# Antibody Fv mutations against a DUF4365 domain-containing protein

The target is a DUF4365 domain-containing protein from Nitrospiraceae.

Target sequence: MRSHTTHPLAAYSPDPALALRREMLVTSLFKYVAEIQEIEDGYAFKFRRSELLILRIADYIVFEDQHSPQLMFVLVSEPNDGVVWLQVRGSESEKEHIRTAYMPHKMCARPPA

Starting Fv, numbered sequentially along each chain: VH: QVQLQESGPGLVKPSETLSLTCTVSGFSITGSKLHWVRQAPGKGLEWLGVINYKGNAAYNTPFTSRLTISVDTSKNQFSLKLSSVTAADTAVYYCARSRNDDGLHWGQGTLVTVSS VL: EIVLTQSPDFQSVTPKEKVTITCRASQSIFDTLHWYQQKPDQSPKLLIKHASTLQSGIPSRFSGSGSGTDFTLTINSLEAEDAATYYCQQSPDLPYTFGQGTKLEIK

In silico complex, binder last:
Amino acid sequence: MRSHTTHPLAAYSPDPALALRREMLVTSLFKYVAEIQEIEDGYAFKFRRSELLILRIADYIVFEDQHSPQLMFVLVSEPNDGVVWLQVRGSESEKEHIRTAYMPHKMCARPPA
Amino acid sequence: QVQLQESGPGLVKPSETLSLTCTVSGFSITGSKLHWVRQAPGKGLEWLGVINYKGNAAYNTPFTSRLTISVDTSKNQFSLKLSSVTAADTAVYYCARSRNDDGLHWGQGTLVTVSS
Amino acid sequence: EIVLTQSPDFQSVTPKEKVTITCRASQSIFDTLHWYQQKPDQSPKLLIKHASTLQSGIPSRFSGSGSGTDFTLTINSLEAEDAATYYCQQSPDLPYTFGQGTKLEIK
């Protein structure tokens, strides 16, 4: 398998044009990730609270719902103007694939503006 | 300093293939997305497509049947081939680079005229 | 496809005056809207990335603002060298799209 140095979820698509589109969407969104946490069946990506950023995450989920139906995508909005999370969840085999593709030092996000 | 330089024939006959190369210096293309954009004389900017260092490419819808973008990482080059050209393909062709979704940095552009 | 509509298409401006150019997106985008300056017979030059981040080497009289659908490029005290065509551009949605351009001339 070819290494995807920018974002690991891009490796799921066999269609090269779709893989590139996913890579570009993920690169754009994940620059705003402040923290990555492992969860029981996947990973959680933390974002600062912004109404427009929440809408951007939802738009990404719509994209992935069409192209990664084997994975669960969860948008979490914590109470009291708390932080926002995107969770990517799957089966145990899919969690391992997600984990293998996510190298924190290779996937470091830029701090939000 | 980042530099992009387009090269190729400035004149192409109708129905033939337009072929351009962009030579890149001053950065590694493994961290970049590489784009082609054109501008017909007196007109606005038209995005043609993008490629990454692995050769995965995506094209603007009107060009999906005629456009091929390719990359040669050993030469730090990427190229454009546009088949079955007509006078409507006369334009200045720019190569451009983006990183981390931070906007485009452009080459100098090269005029390609499609004429008999 | 996200359509960007700039306003105005053309503006003739007295030096030292403030110029405002708008760009409206057909659907909400966060802040990945970039501004370019193109002088005659030159390639476009990136002025502002991500709606408001001024690029190195660009004079501080240029600024950008906005998010969502409505974005603005401002030149606070116009200089003669600022006569050019200005374009907005959205990413990362493919295809990349540009506004139709705003041509500024100096009176």

All structures and binding outcomes here come from computed models of the complex, not from measurements.

## Trial 1: VL p.Phe30Ile

Problem: What happens when isoleucine replaces VL Phe30 in CDR-L1 of the starting template?

Solution: The variant is predicted to bind far more weakly. The phenylalanine rests against target Tyr32, Leu52 and Leu53, whereas the mutant cannot be placed reliably. Isoleucine is also hydrophobic, so the ring's size or flat shape may matter. The template stays.

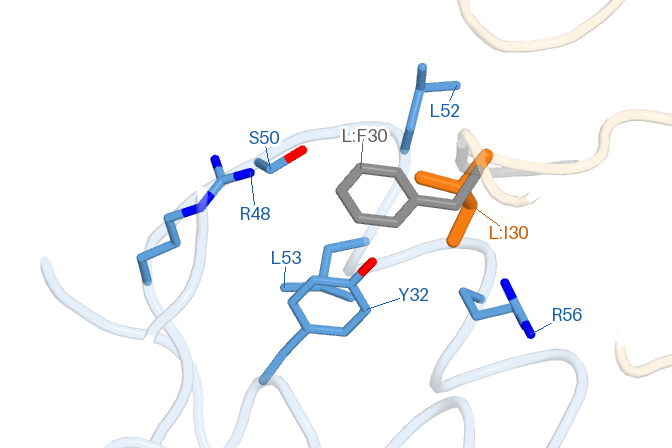
VL p.Phe30Ile laid onto the template's pose near target Tyr32, Leu52 and Leu53, with the old side chain gray, the new one orange and target residues blue. Each close-up shows one of several predicted models, with close polar atoms joined by dashes; the text follows the consensus of the predictions, so the two can differ.

## Trial 2: VH p.Lys54Asp/p.Asp101Gly

Problem: How does a charge reversal in CDR-H2 fare alongside a glycine in CDR-H3?

Solution: This is a much poorer predicted binder. In the template, VH Lys54 lies against target His4, and VH Asp101 hydrogen-bonds to target Ser28. The mutant yields no dependable pose, and the two effects cannot be separated.

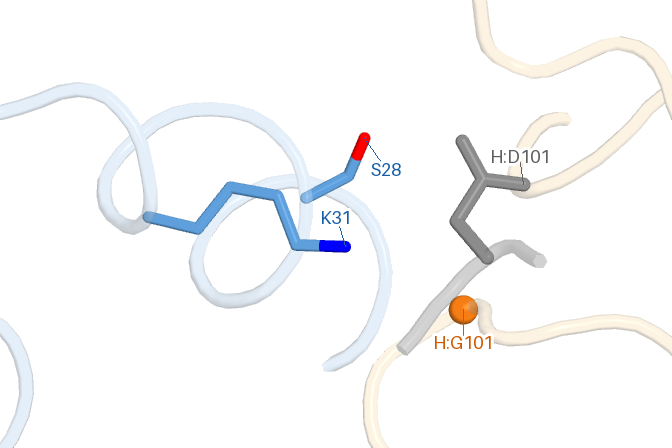
VH p.Asp101Gly beside target Ser28 and Lys31.

## Trial 3: VL p.Pro92Leu

Problem: What follows from exchanging a CDR-L3 proline for leucine?

Solution: The variant is predicted to bind more tightly and becomes the template. VL Pro92 sits against target Met24, Leu25 and Ser28, while the leucine only grazes target Leu25 and Asp59.

The pose shifts, however. VH Lys33 now meets target Met24, VH Asp101 trades its hydrogen bond to target Ser28 for a salt bridge with Arg56, and VH Asn100 exchanges its backbone hydrogen bond to target Lys31 for packing. VL Phe30 leaves target Tyr32 and lies on Leu55, Arg56 and Asp59. The gain probably reflects this resettling more than leucine's own contacts.

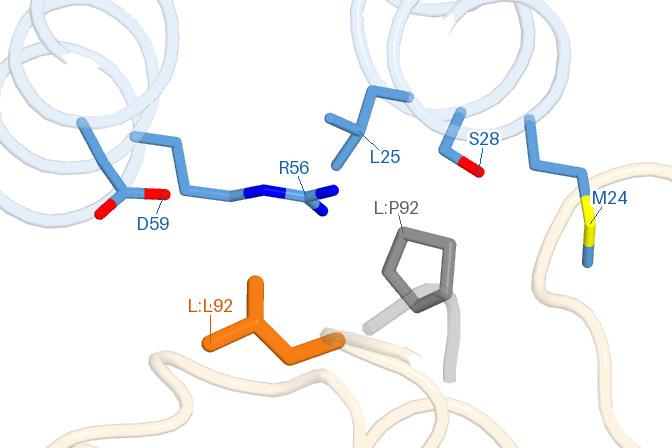
VL p.Pro92Leu with target Met24, Leu25, Ser28 and Asp59.

## Trial 4: VH p.Asp102Asn/VL p.Phe30Val

Problem: What comes of a neutral amide in CDR-H3 together with valine in CDR-L1?

Solution: The pair is predicted to bind much more weakly. The mutations remove the charge that pairs VH Asp102 with target Lys31 and the ring that covers target Leu55, Arg56 and Asp59. Either loss could be responsible, and no trustworthy pose emerges.

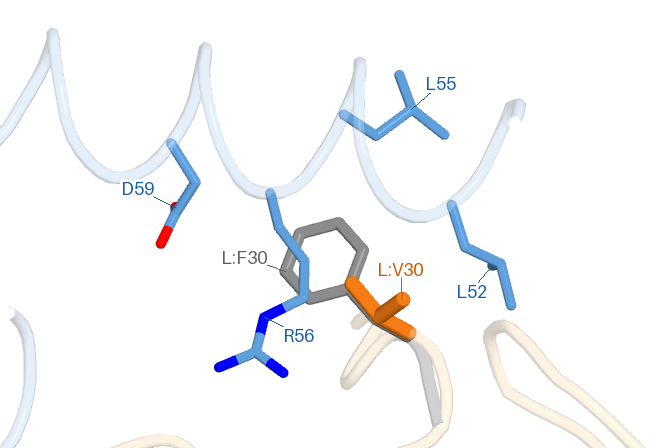
VL p.Phe30Val overlaid on the template's pose near target Leu55, Arg56 and Asp59.

## Trial 5: VH p.Asn52Val/p.Asn100His

Problem: How does replacing asparagines in CDR-H2 and CDR-H3 affect the design?

Solution: It becomes a poorer predicted binder. Valine at VH 52 still touches target Leu20 but cannot make asparagine's hydrogen bond to target Glu23. Histidine at VH 100 keeps contact with target Lys31 and adds Thr27. Meanwhile, VH Lys33 loses both its contact with target Leu20 and its salt bridge to Glu23. Depriving that carboxylate of polar partners is a plausible cost, though neither mutation is tested alone.

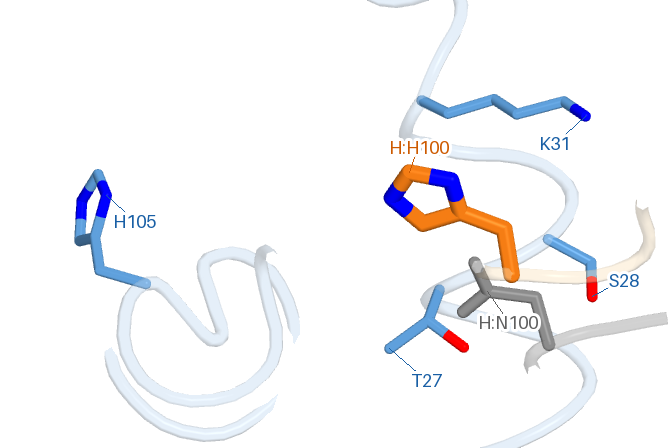
VH p.Asn100His near target Thr27, Ser28 and Lys31.

## Trial 6: VH p.Asp101Gly/VL p.Phe30Leu

Problem: What is the effect of glycine in CDR-H3 combined with leucine in CDR-L1?

Solution: This variant is predicted to bind more weakly. VH Asp101 contacts target Ser28 and forms salt bridges with target Lys31 and Arg56, whereas glycine merely brushes Ser28. Leucine at VL 30 retains target Leu55 and Arg56 but loses Asp59. VH Asn100 regains its backbone hydrogen bond to target Lys31, apparently too little to compensate.

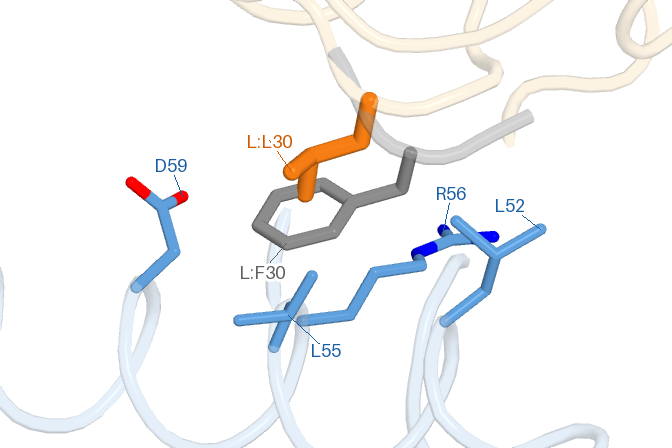
VL p.Phe30Leu with target Leu52, Leu55, Arg56 and Asp59.

## Trial 7: VH p.Ala58Leu/VL p.Leu94Thr

Problem: What if CDR-H2 gains a leucine while one in CDR-L3 becomes threonine?

Solution: The result is a better predicted binder, and both mutations enter the template. VH Ala58 contacts target Ala17; the longer leucine also reaches target Arg21. Threonine at VL 94 preserves the contact with target Met24.

Elsewhere, VH Asn100 swaps packing against target Lys31 for a backbone hydrogen bond, VH Asp101 hydrogen-bonds to target Ser28, and VL Asp93 meets target Leu25. Fuller packing at VH 58 may help, but the credit belongs to the pair.

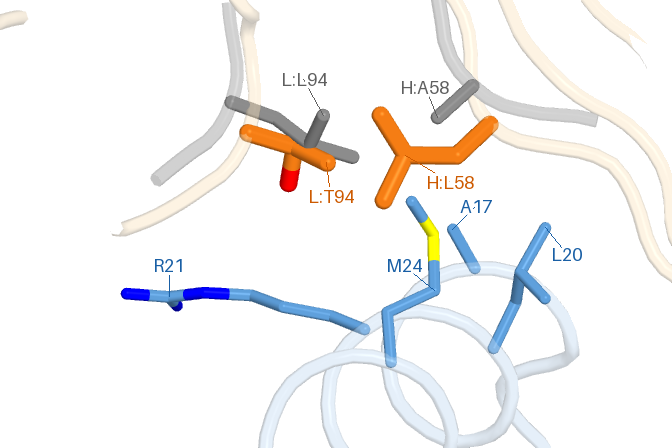
VH p.Ala58Leu/VL p.Leu94Thr with target Ala17, Leu20, Arg21 and Met24.

## Trial 8: VL p.Phe30Ser

Problem: How does a small, polar serine perform at this CDR-L1 position?

Solution: It makes a far poorer predicted binder. VL Phe30 spans target Leu52, Leu55, Arg56 and Asp59 in this template, and the serine variant has no convincing placement. Serine probably offers too little nonpolar surface for this helical patch.

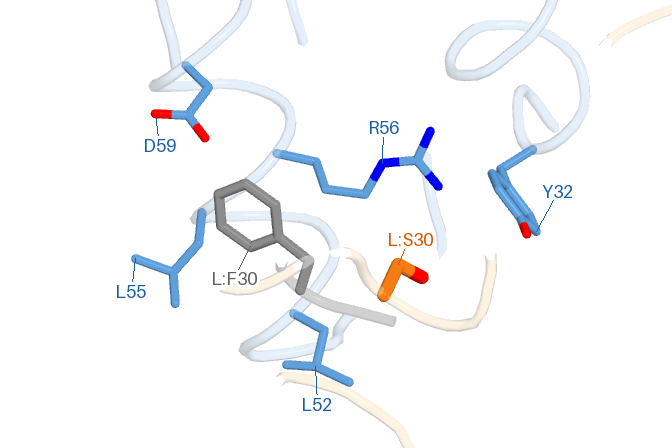
VL p.Phe30Ser near target Leu52, Leu55, Arg56 and Asp59.

## Trial 9: VH p.Leu58Ile/p.Asp101Gly

Problem: What happens when isoleucine in CDR-H2 accompanies glycine in CDR-H3?

Solution: The design is predicted to bind more tightly, and both mutations are carried forward. Isoleucine at VH 58 keeps leucine's contacts with target Ala17 and Arg21 and adds Leu20, perhaps because it branches closer to the backbone. Glycine at VH 101 gives up aspartate's hydrogen bonds to target Ser28 and Lys31 and only skims those residues. It also appears in the poorer variants of trials 2 and 6, always with another mutation, so its own effect is unresolved.

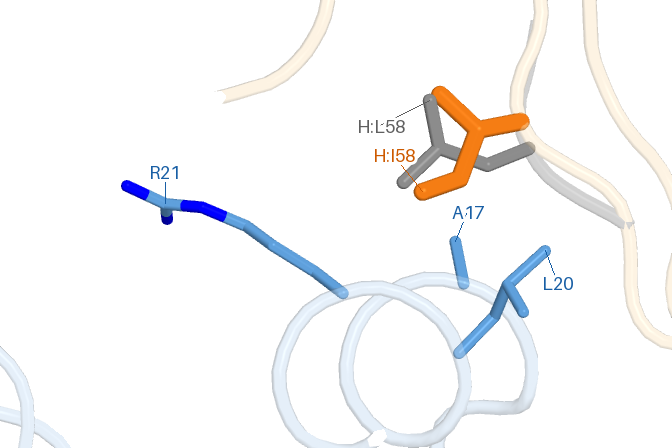
VH p.Leu58Ile beside target Ala17, Leu20 and Arg21.

## Trial 10: VH p.Val50Ile/p.Asn100His

Problem: How does the template respond to somewhat larger residues in CDR-H2 and CDR-H3?

Solution: The mutant is predicted to bind far more weakly. Isoleucine at VH 50 touches target Met24, as valine does. Histidine at VH 100 keeps the backbone hydrogen bond to target Lys31 but loses Thr27. VH Lys33 and VL Thr94 both lose target Met24, while VH Asn56 gains target Leu20. Disturbed packing around that methionine may contribute, though the contacts hardly explain so large a drop.

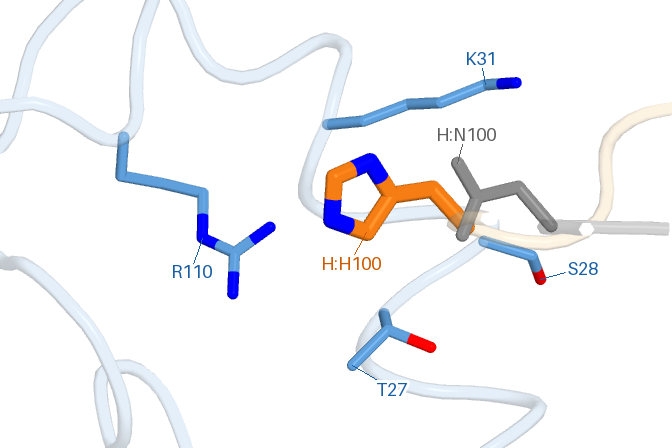
VH p.Asn100His with target Thr27, Ser28, Lys31 and Arg110.

## Trial 11: VH p.Ile58Gln/VL p.Phe30Thr

Problem: What do polar side chains at these CDR-H2 and CDR-L1 sites do?

Solution: They give a much poorer predicted binder. In the template, VH Ile58 rests on target Ala17, Leu20 and Arg21, and VL Phe30 on target Leu55, Arg56 and Asp59. The mutant's pose is uncertain; it may lose hydrophobic packing at either site or both.

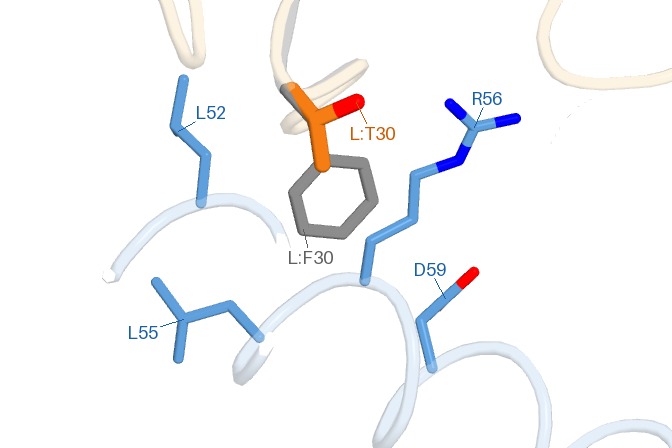
VL p.Phe30Thr laid onto the template's pose near target Leu55, Arg56 and Asp59.

## Trial 12: VH p.Asn56Pro/VL p.Thr94Glu

Problem: How does proline in CDR-H2 combine with glutamate in CDR-L3?

Solution: The combination is predicted to bind much more weakly. VH Asn56 contacts target Pro16 and VL Thr94 contacts target Met24, but their replacements cannot be positioned with confidence. Proline might distort the loop, or glutamate might bury a charge beside the nonpolar methionine.

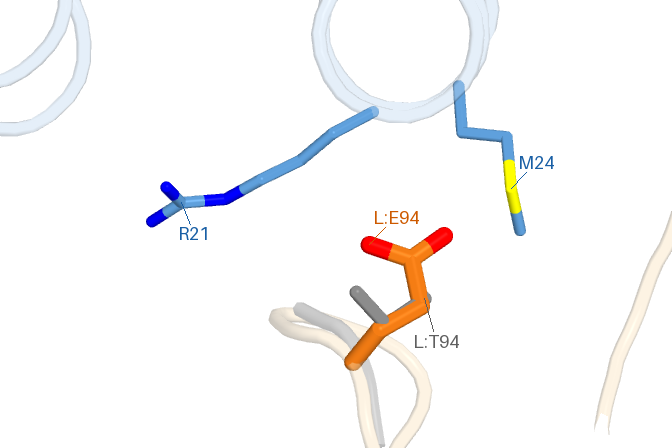
VL p.Thr94Glu superimposed on the template's pose by target Arg21 and Met24.

## Trial 13: VL p.Phe30Leu

Problem: What does leucine at VL 30 do as the only mutation?

Solution: A far poorer predicted binder results. The ring's contacts with target Leu55, Arg56 and Asp59 give way to an unreliable pose. The penalty exceeds that in trial 6, where the template differs, and again suggests that hydrophobicity alone is insufficient.

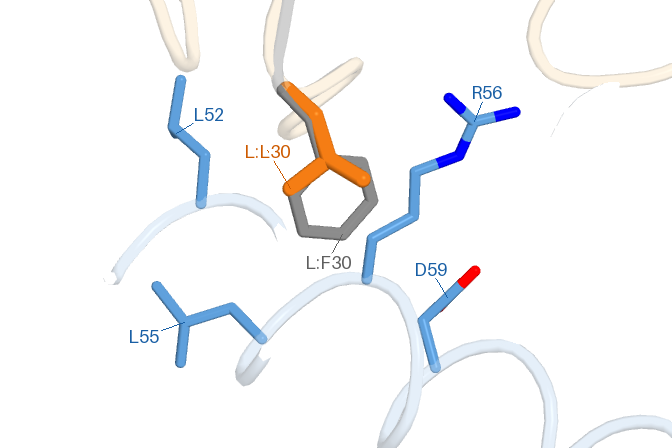
VL p.Phe30Leu overlaid on the template's pose beside target Leu55, Arg56 and Asp59.

## Trial 14: VH p.Ala57Lys/VL p.Phe30Ser

Problem: What changes with lysine in CDR-H2 and serine in CDR-L1?

Solution: This design is predicted to bind far more weakly. Lysine at VH 57, like alanine, scarcely reaches target Ala17 and Leu20. Serine at VL 30 keeps target Arg56 but loses Leu55 and Asp59. New contacts form from VH Asn56 to target Leu20 and from VL Thr32 to target Arg56. Given trial 8, serine is the likelier cause.

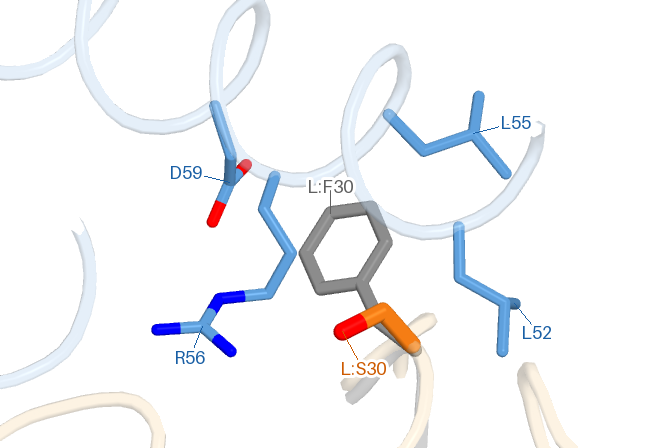
VL p.Phe30Ser with target Leu55, Arg56 and Asp59.

## Trial 15: VL p.Phe30Ala

Problem: How does the design fare with a methyl side chain at VL 30?

Solution: It is a much poorer predicted binder. Of phenylalanine's target partners Leu55, Arg56 and Asp59, alanine retains only Arg56, which VL Thr32 now also touches. That added contact seems unable to replace the ring's broad coverage.

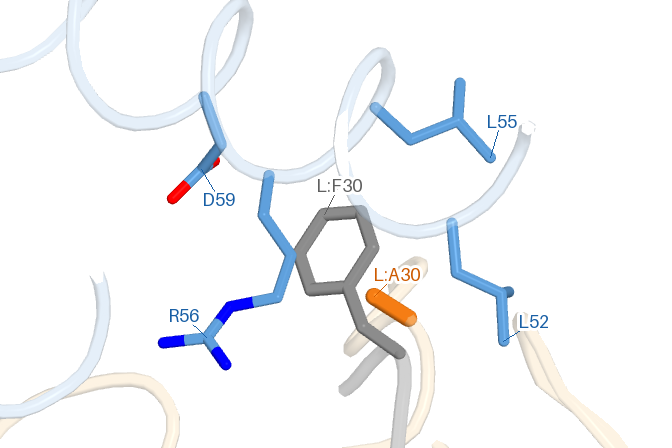
VL p.Phe30Ala beside target Leu55, Arg56 and Asp59.

## Trial 16: VL p.Asp93Leu

Problem: What happens when leucine replaces the CDR-L3 aspartate?

Solution: The variant is predicted to bind far more weakly. VL Asp93 forms a salt bridge with target Arg21 and leans on target Leu25, while the mutant finds no reliable pose. Leucine could supply packing but no charge, so the missing ion pair is a likely reason.

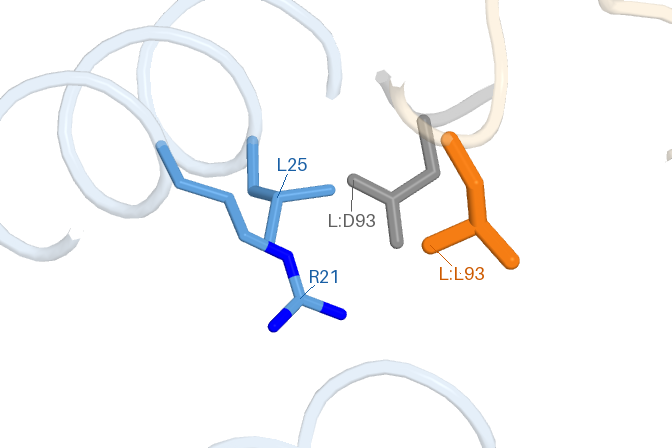
VL p.Asp93Leu laid onto the template's pose near target Arg21 and Leu25.

## The resulting design

The best of the series is the template from trial 9, a far better predicted binder than the start, with a confidently modelled interface. It carries VH p.Ala58Ile/p.Asp101Gly and VL p.Pro92Leu/p.Leu94Thr.

Final Fv: VH: QVQLQESGPGLVKPSETLSLTCTVSGFSITGSKLHWVRQAPGKGLEWLGVINYKGNAIYNTPFTSRLTISVDTSKNQFSLKLSSVTAADTAVYYCARSRNGDGLHWGQGTLVTVSS VL: EIVLTQSPDFQSVTPKEKVTITCRASQSIFDTLHWYQQKPDQSPKLLIKHASTLQSGIPSRFSGSGSGTDFTLTINSLEAEDAATYYCQQSLDTPYTFGQGTKLEIK

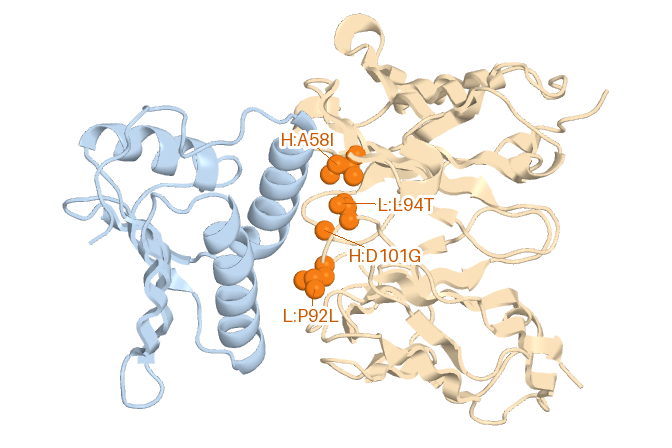
The final complex, with the target pale blue, the binder pale orange and side chains that differ from the start as orange spheres.

## What this target wants from a binder

The predictions most consistently favor phenylalanine at VL 30, spread over target Leu55, Arg56 and Asp59. Every variant with an aliphatic or small polar residue there fares worse; other aromatics are untested. They also favor close packing along the target helix from Ala17 to Met24, with a branched hydrophobic residue at VH 58 and with VH Lys33, VH Val50, VL Thr94 and VL Tyr96 around the methionine. Leucine is preferred to proline at VL 92, probably through the pose it allows, and VH 101 can be glycine alongside VH Ile58.

In the favored model, the target's charges have complementary partners: VH Lys33 and VH Asn52 for Glu23, VL Asp93 for Arg21, and VH Asp102, VL His50 and the VH Asn100 backbone for Lys31. The predictions argue against shrinking VL Phe30 or making VL Asp93 hydrophobic. Less firmly, since the evidence comes from paired mutations, they disfavor removing the partners of target Glu23, placing histidine at VH 100, or adding bulk or charge beside target Met24.